User: Which surface does this nanobody cover on its target, the MATH domain of rat ubiquitin carboxyl-terminal hydrolase 7?

Target: EATFQFTVERFSRLSESVLSPPCFVRNLPWKIMVMPRFYPDRPHQKSVGFFLQCNAESDSTSWSCHAQAVLKIINYRDDDKSFSRRISHLFFHKENDWGFSNFMAWSEVTDPEKGFIDDDKVTFEVFV

Starting nanobody: QVQLVESGGGLVQAGDSLRLSCAASGRTFSSGNMGWFRQALGKEREFVAVIRLGTGITYYTDSVKGRFTISRDNAKNTVYLQMNSLKPEDTAVYYCARDRYSGDDPNNPGDFMDYWGQGTQVTVSS

Co-folded model of the target and the binder:
Amino acid sequence: EATFQFTVERFSRLSESVLSPPCFVRNLPWKIMVMPRFYPDRPHQKSVGFFLQCNAESDSTSWSCHAQAVLKIINYRDDDKSFSRRISHLFFHKENDWGFSNFMAWSEVTDPEKGFIDDDKVTFEVFV
Amino acid sequence: QVQLVESGGGLVQAGDSLRLSCAASGRTFSSGNMGWFRQALGKEREFVAVIRLGTGITYYTDSVKGRFTISRDNAKNTVYLQMNSLKPEDTAVYYCARDRYSGDDPNNPGDFMDYWGQGTQVTVSS
């Protein structure tokens, strides 16, 4: 029911997870969470981790929200080449995030000829 | 830092059972994933089993369904892999792994984890 975006700057140097500011939907705070992920037996390969997080700062154990969402990395040259994946998950305090450890290959997102990165910035979008 | 210590490996004969244990350092876990992977000599590491700590839901690779059971003891920060009806093709180094994020890929839940143990050898002779 809402769309929000988060642009990660200095993307090529990202080493830890980052969280977007909250977007409030149905009185719950939603955040985009992005991090680099590595394979254990292929240390030179990297992927982009992309997760949707809900209400993670609350101490409450009594909330829940079943949500369907589209997670997308924006292609600024051609929106038809933006890459998206769908999720469906029951968010609650013990499982407050859902997404993909291997959303896209890091080398693909950071390739300047592919249209995802500009000025070392990458834009992530969630439709929830 | 999270440390994972596997135990319970060894040499057994086909048809035997073994139980692997993985103790995690730190506080009691109540969310995220823990699981088991294995790597046979000359092969890539493959997913065996995972448990979602928040719900207790489990997933297994097809070749071990019905023979292997993953379980947890949250009070001891420990997960177990009960391996029954072992076959020579189960011979591998078995790794425990931990991921902080819940994830949503039941067909590939464990290809990518935050923390890994050093591994324990399981050898199944015919």

Model: It covers strands bearing target R37, F51, D97 and W98, and loops bearing F38, F92 and E95, a mix of aromatic and charged side chains. Numbering is sequential along each chain, not by an antibody scheme. All structures and changes in binding here come from computation, not measurement.

User: What does Y101V+G103M+D104S do in CDR3? Binder Y101 rests against target M33, M35, R37 and F51, G103 grazes target W98 and its surroundings, and D104 shares a backbone hydrogen bond with target G99.

Model: This mutant is predicted to strengthen binding and becomes the parent, the design that further replacements build on. V101 keeps target F51, M103 meets target W98, and S104 hydrogen-bonds to target S101. Covering tryptophan with methionine may help, though no replacement is tested alone.

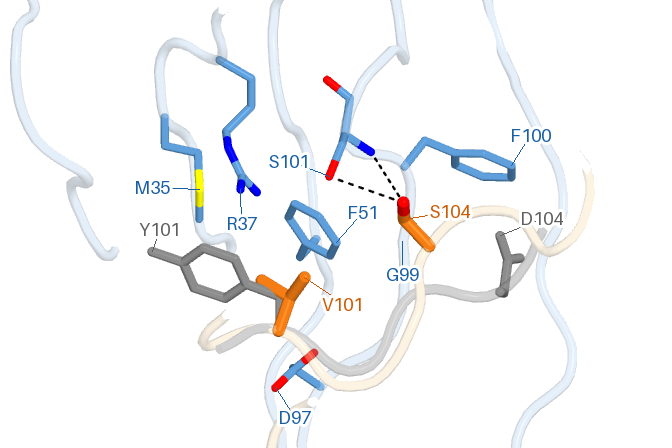
Y101V and D104S near target F51 and S101, with old side chains gray, new ones orange and target residues blue. Dashes in these pictures mark polar contacts in a single prediction; some don't hold up in repeat predictions, and the text doesn't count them.

User: And R52H+S102G+S104E? Binder R52 forms a salt bridge with target E95 and lies against W98. S102 touches both and hydrogen-bonds to target D97, while S104 bonds to target S101.

Model: Predicted binding is greatly reduced. No reliable bound structure emerges, so losing the salt bridge and serine hydroxyls is only a plausible cause.

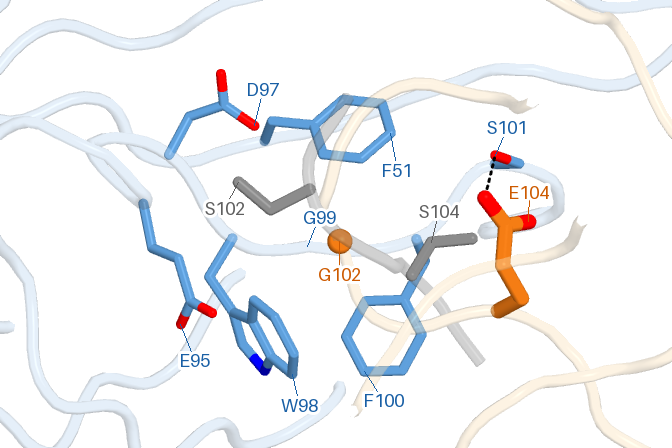
S102G and S104E near target E95, D97 and S101.

User: What about S30E+R52S+T55Y? Binder S30 skims target K94, R52 pairs with target E95, and T55 touches target F92 and hydrogen-bonds to E95.

Model: It is predicted to weaken binding sharply, leaving the placement uncertain. Serine cannot replace arginine's charge, and tyrosine may crowd the target loop.

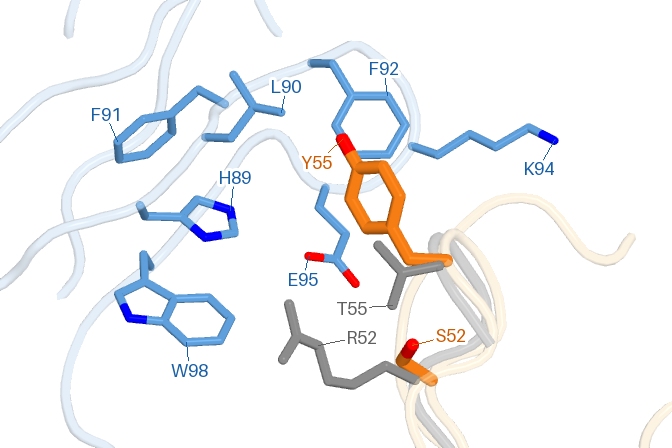
T55Y and R52S, overlaid on the parent's pose, near target F92, E95 and W98.

User: Binder R100 sits near target R37, another positive charge. How does R100Q fare?

Model: Predicted binding falls steeply. Glutamine makes no lasting target contact. Removing a repulsion might be expected to help, so the contacts don't explain this result.

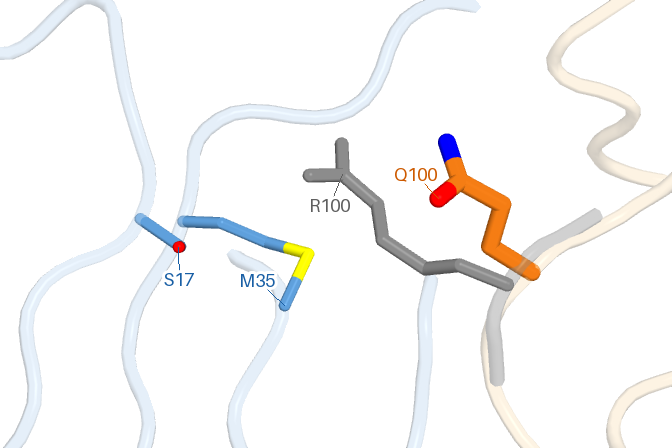
R100Q near target S17 and M35.

User: What of V101N+M103N+D111F? The old residues lie against target F51, W98 and Y39, respectively.

Model: Binding is predicted to be much weaker. Binder N101 keeps F51 and hydrogen-bonds to target D97, but N103 and F111 only brush their partners, and binder S102 loses a bond to D97. The new polar contact probably cannot repay the lost packing.

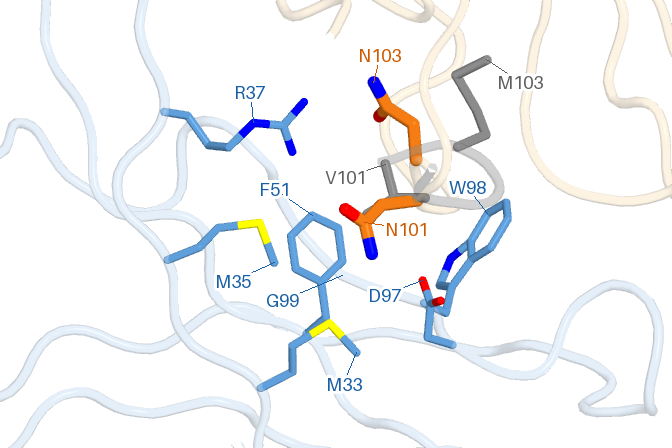
V101N and M103N near target F51, D97 and W98.

User: What does R52W do alone, where arginine meets target E95 and W98?

Model: It greatly reduces predicted binding, with no dependable pose. An aromatic ring apparently cannot substitute for the positive charge beside E95, and its bulk may also interfere.

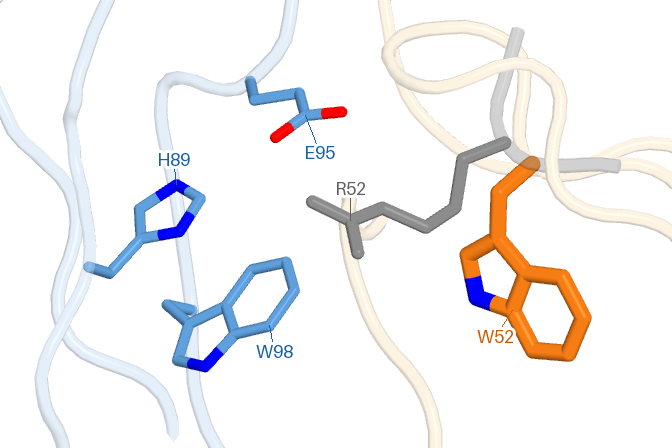
R52W near target E95 and W98.

User: And S102N+S104G+D105I? The serines hydrogen-bond to target D97 and S101, and D105 grazes target N102.

Model: Predicted binding drops heavily, and the new contacts are uncertain. Asparagine may be too large for position 102, while glycine may loosen the loop.

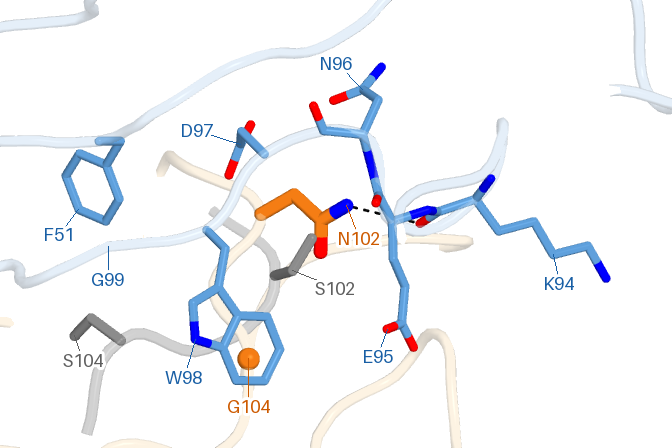
S102N and S104G near target D97, W98 and G99.

User: How about S30Y+T55Y? Binder S30 lightly touches target K94, and T55 nestles against target F92 and E95.

Model: The pair is predicted to weaken binding severely, with no clear bound arrangement. Both mutants containing T55Y fare poorly, suggesting limited room there, although both also alter S30.

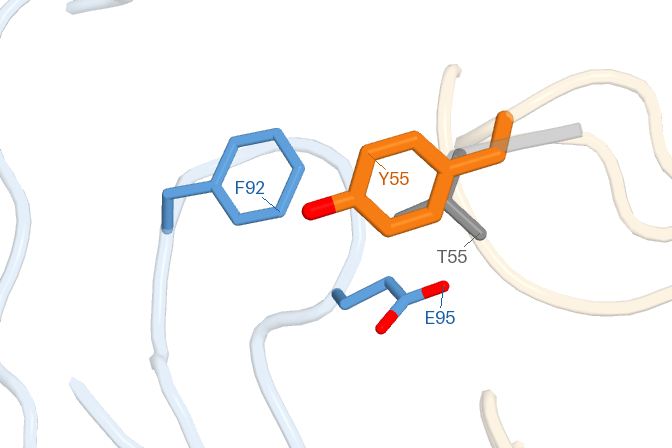
T55Y near target F92 and E95.

User: What happens with S30N+R52A+G54K? Binder S30 skims target K94, R52 pairs with target E95, and G54 brushes target F92, K94 and E95.

Model: Predicted binding is far lower, and the pose is unresolved. Losing arginine could suffice, though lysine near target K94 may add repulsion.

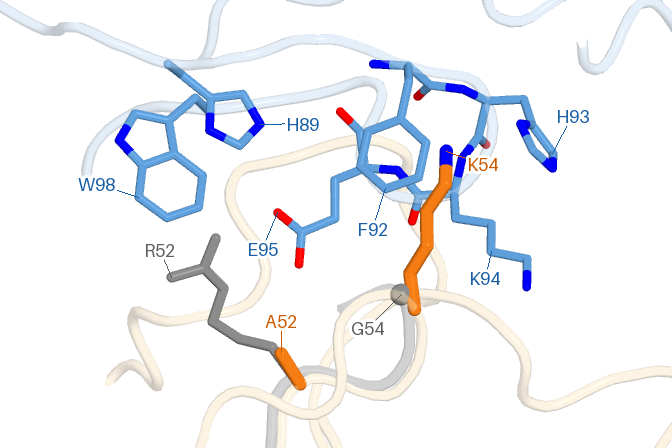
R52A and G54K, overlaid on the parent's pose, near target K94, E95 and W98.

User: And T55K alone, where threonine touches target F92 and hydrogen-bonds to E95?

Model: A large loss of binding is predicted. Lysine still touches both and makes a backbone hydrogen bond with E95, but no salt bridge. CDR3 loses bonds to target D97 and S101 and contact with Y39, suggesting that the longer side chain shifts the binder.

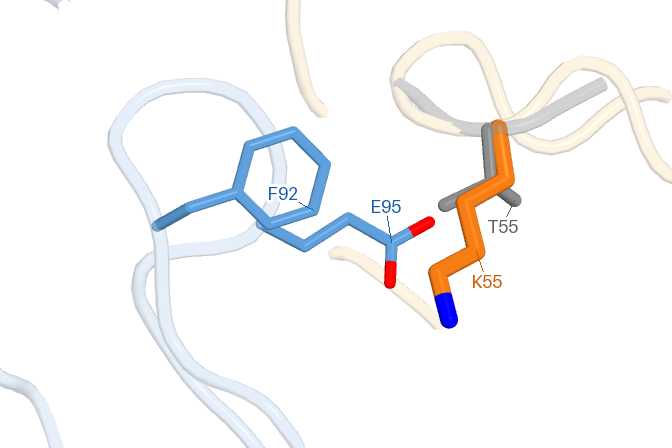
T55K near target F92 and E95.

User: What does S104E do by itself? That serine hydrogen-bonds to target S101.

Model: It is predicted to weaken binding greatly, without a trustworthy pose. Glutamate may be too long, or unwelcome on a surface already carrying target E95 and D97.

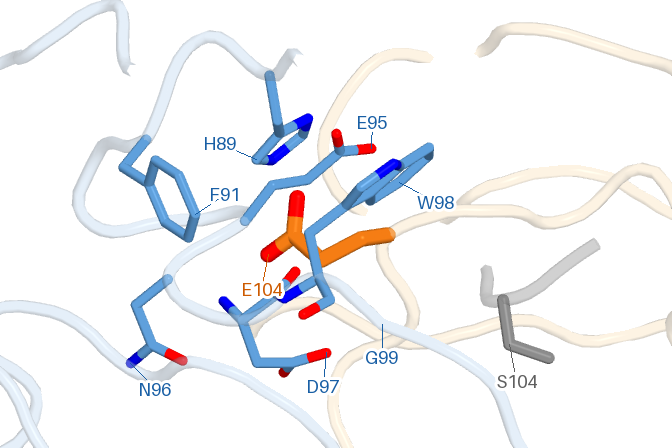
S104E, overlaid on the parent's pose, near target E95, D97 and W98.

User: And R52S+D111T? Binder R52 engages target E95 and W98, while D111 leans on target Y39.

Model: Predicted binding is much reduced, and the binder cannot be placed reliably. Every mutant lacking R52 behaves this way, so D111T's own effect is unclear.

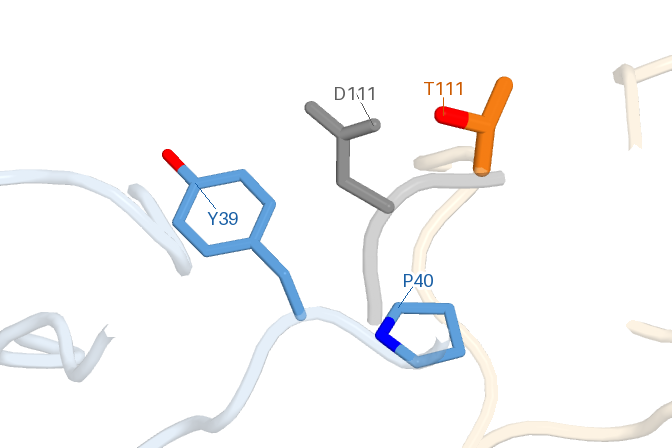
D111T, overlaid on the parent's pose, near target Y39 and P40.

User: What about T55S+S104F+F112Q? Binder T55 meets target F92 and E95, S104 bonds to target S101, and F112 sits among target R37, F38, Y39, S101 and N102.

Model: Predicted binding is reduced. S55 keeps hydrogen bonding to E95 but loses its packing, F104 finds no stable partner, and Q112 holds only R37 and F38. New framework contacts with target D41 and R42 may partly offset these losses.

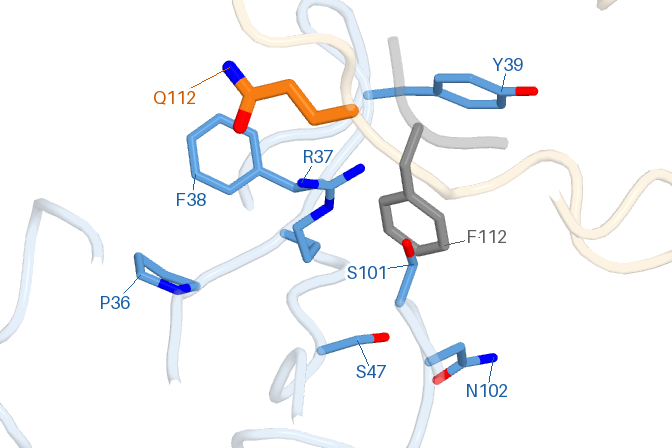
F112Q near target R37, F38 and Y39.

User: Binder D114 forms a salt bridge with target R37. What follows from D114E?

Model: Predicted binding is improved, and this mutant becomes the parent. E114 hardly contacts R37, so the local change doesn't explain the gain. CDR3 may settle differently: binder V101 now meets target D97, S104 switches to a backbone hydrogen bond with target S101, and D105 bonds to the backbone of target N102.

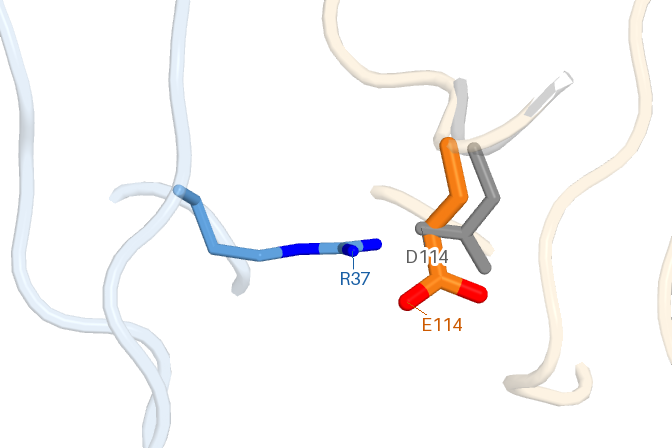
D114E near target R37.

User: And G54Q, where glycine just grazes target F92, K94 and E95?

Model: Binding is predicted to weaken drastically, with no settled pose. As with the mutant containing G54K, the loop may need glycine's small size or backbone flexibility.

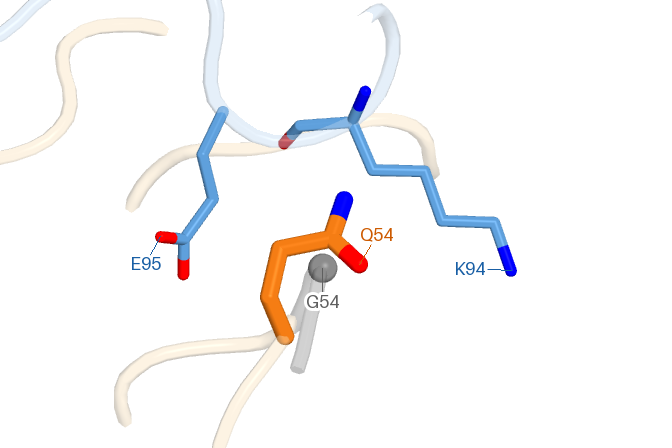
G54Q near target K94 and E95.

User: How does N107I+F112Y fare? Binder N107 brushes target F100, and F112 lies against target R37, F38, Y39, S101 and N102.

Model: It is predicted to strengthen binding and is carried forward. I107 still only brushes F100, while Y112 keeps R37, F38 and Y39 and hydrogen-bonds to F38's backbone. Binder P106 gains contact with target W98, and M113 a backbone hydrogen bond with target Y39. Adding a hydroxyl while keeping the ring plausibly helps, but neither replacement is isolated.

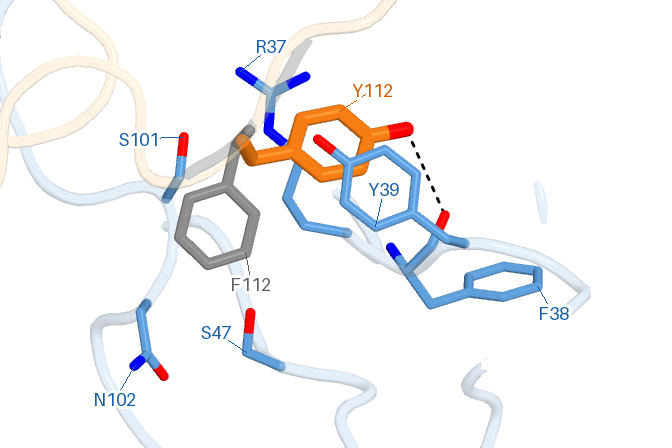
F112Y near target R37, F38 and Y39.

User: What about V101D? Valine rests on target F51 and D97.

Model: Predicted binding is sharply reduced, and no credible pose emerges. Aspartate probably suits neither the nonpolar ring of F51 nor the negative charge of D97.

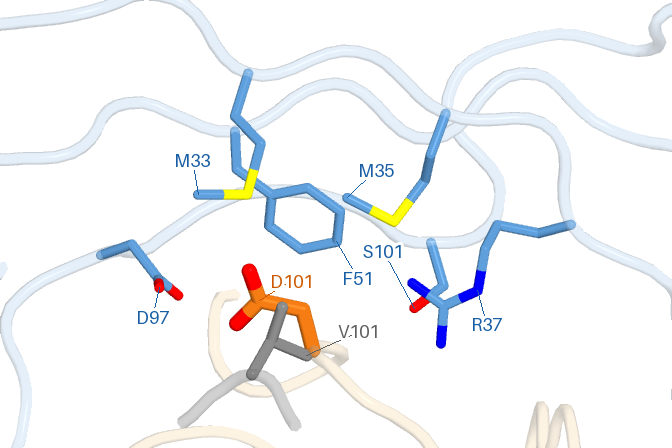
V101D near target F51 and D97.

User: Which design is best overall?

Model: The parent carrying Y101V+G103M+D104S+N107I+F112Y+D114E, whose predicted binding is far stronger than at the start and whose interface is modelled with confidence.

Its sequence: QVQLVESGGGLVQAGDSLRLSCAASGRTFSSGNMGWFRQALGKEREFVAVIRLGTGITYYTDSVKGRFTISRDNAKNTVYLQMNSLKPEDTAVYYCARDRVSMSDPINPGDYMEYWGQGTQVTVSS

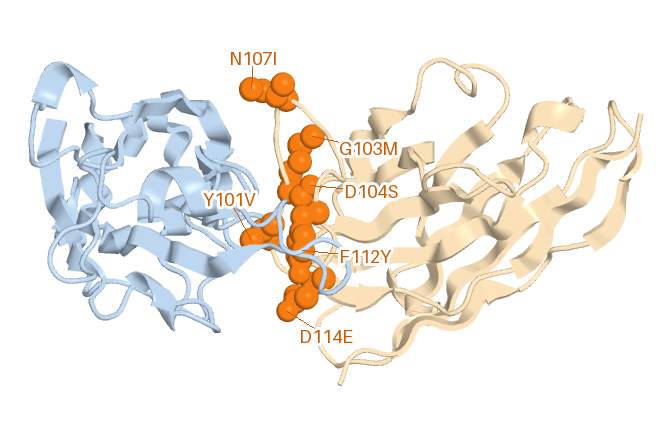
The final complex, with the target pale blue, the binder pale orange and side chains that differ from the start as orange spheres.

User: What does this target want from a binder?

Model: In CDR2, the predictions favor arginine at 52 to pair with target E95 and lie on W98, glycine at 54, and compact threonine at 55 against target F92 and E95.

In CDR3, they favor nonpolar V101 and M103 over target F51 and W98, small serines at 102 and 104 bonding to target D97 and S101, and an aromatic ring at 112, probably best as tyrosine, beside target R37, F38 and Y39. Binder D99, never varied, keeps a salt bridge with target R37. They also favor glutamate at 114 and keeping R100, which hydrogen-bonds to target S17 in the final model.

The predictions argue against replacing R52, enlarging 54 or 55, and placing aspartate at 101 or glutamate at 104.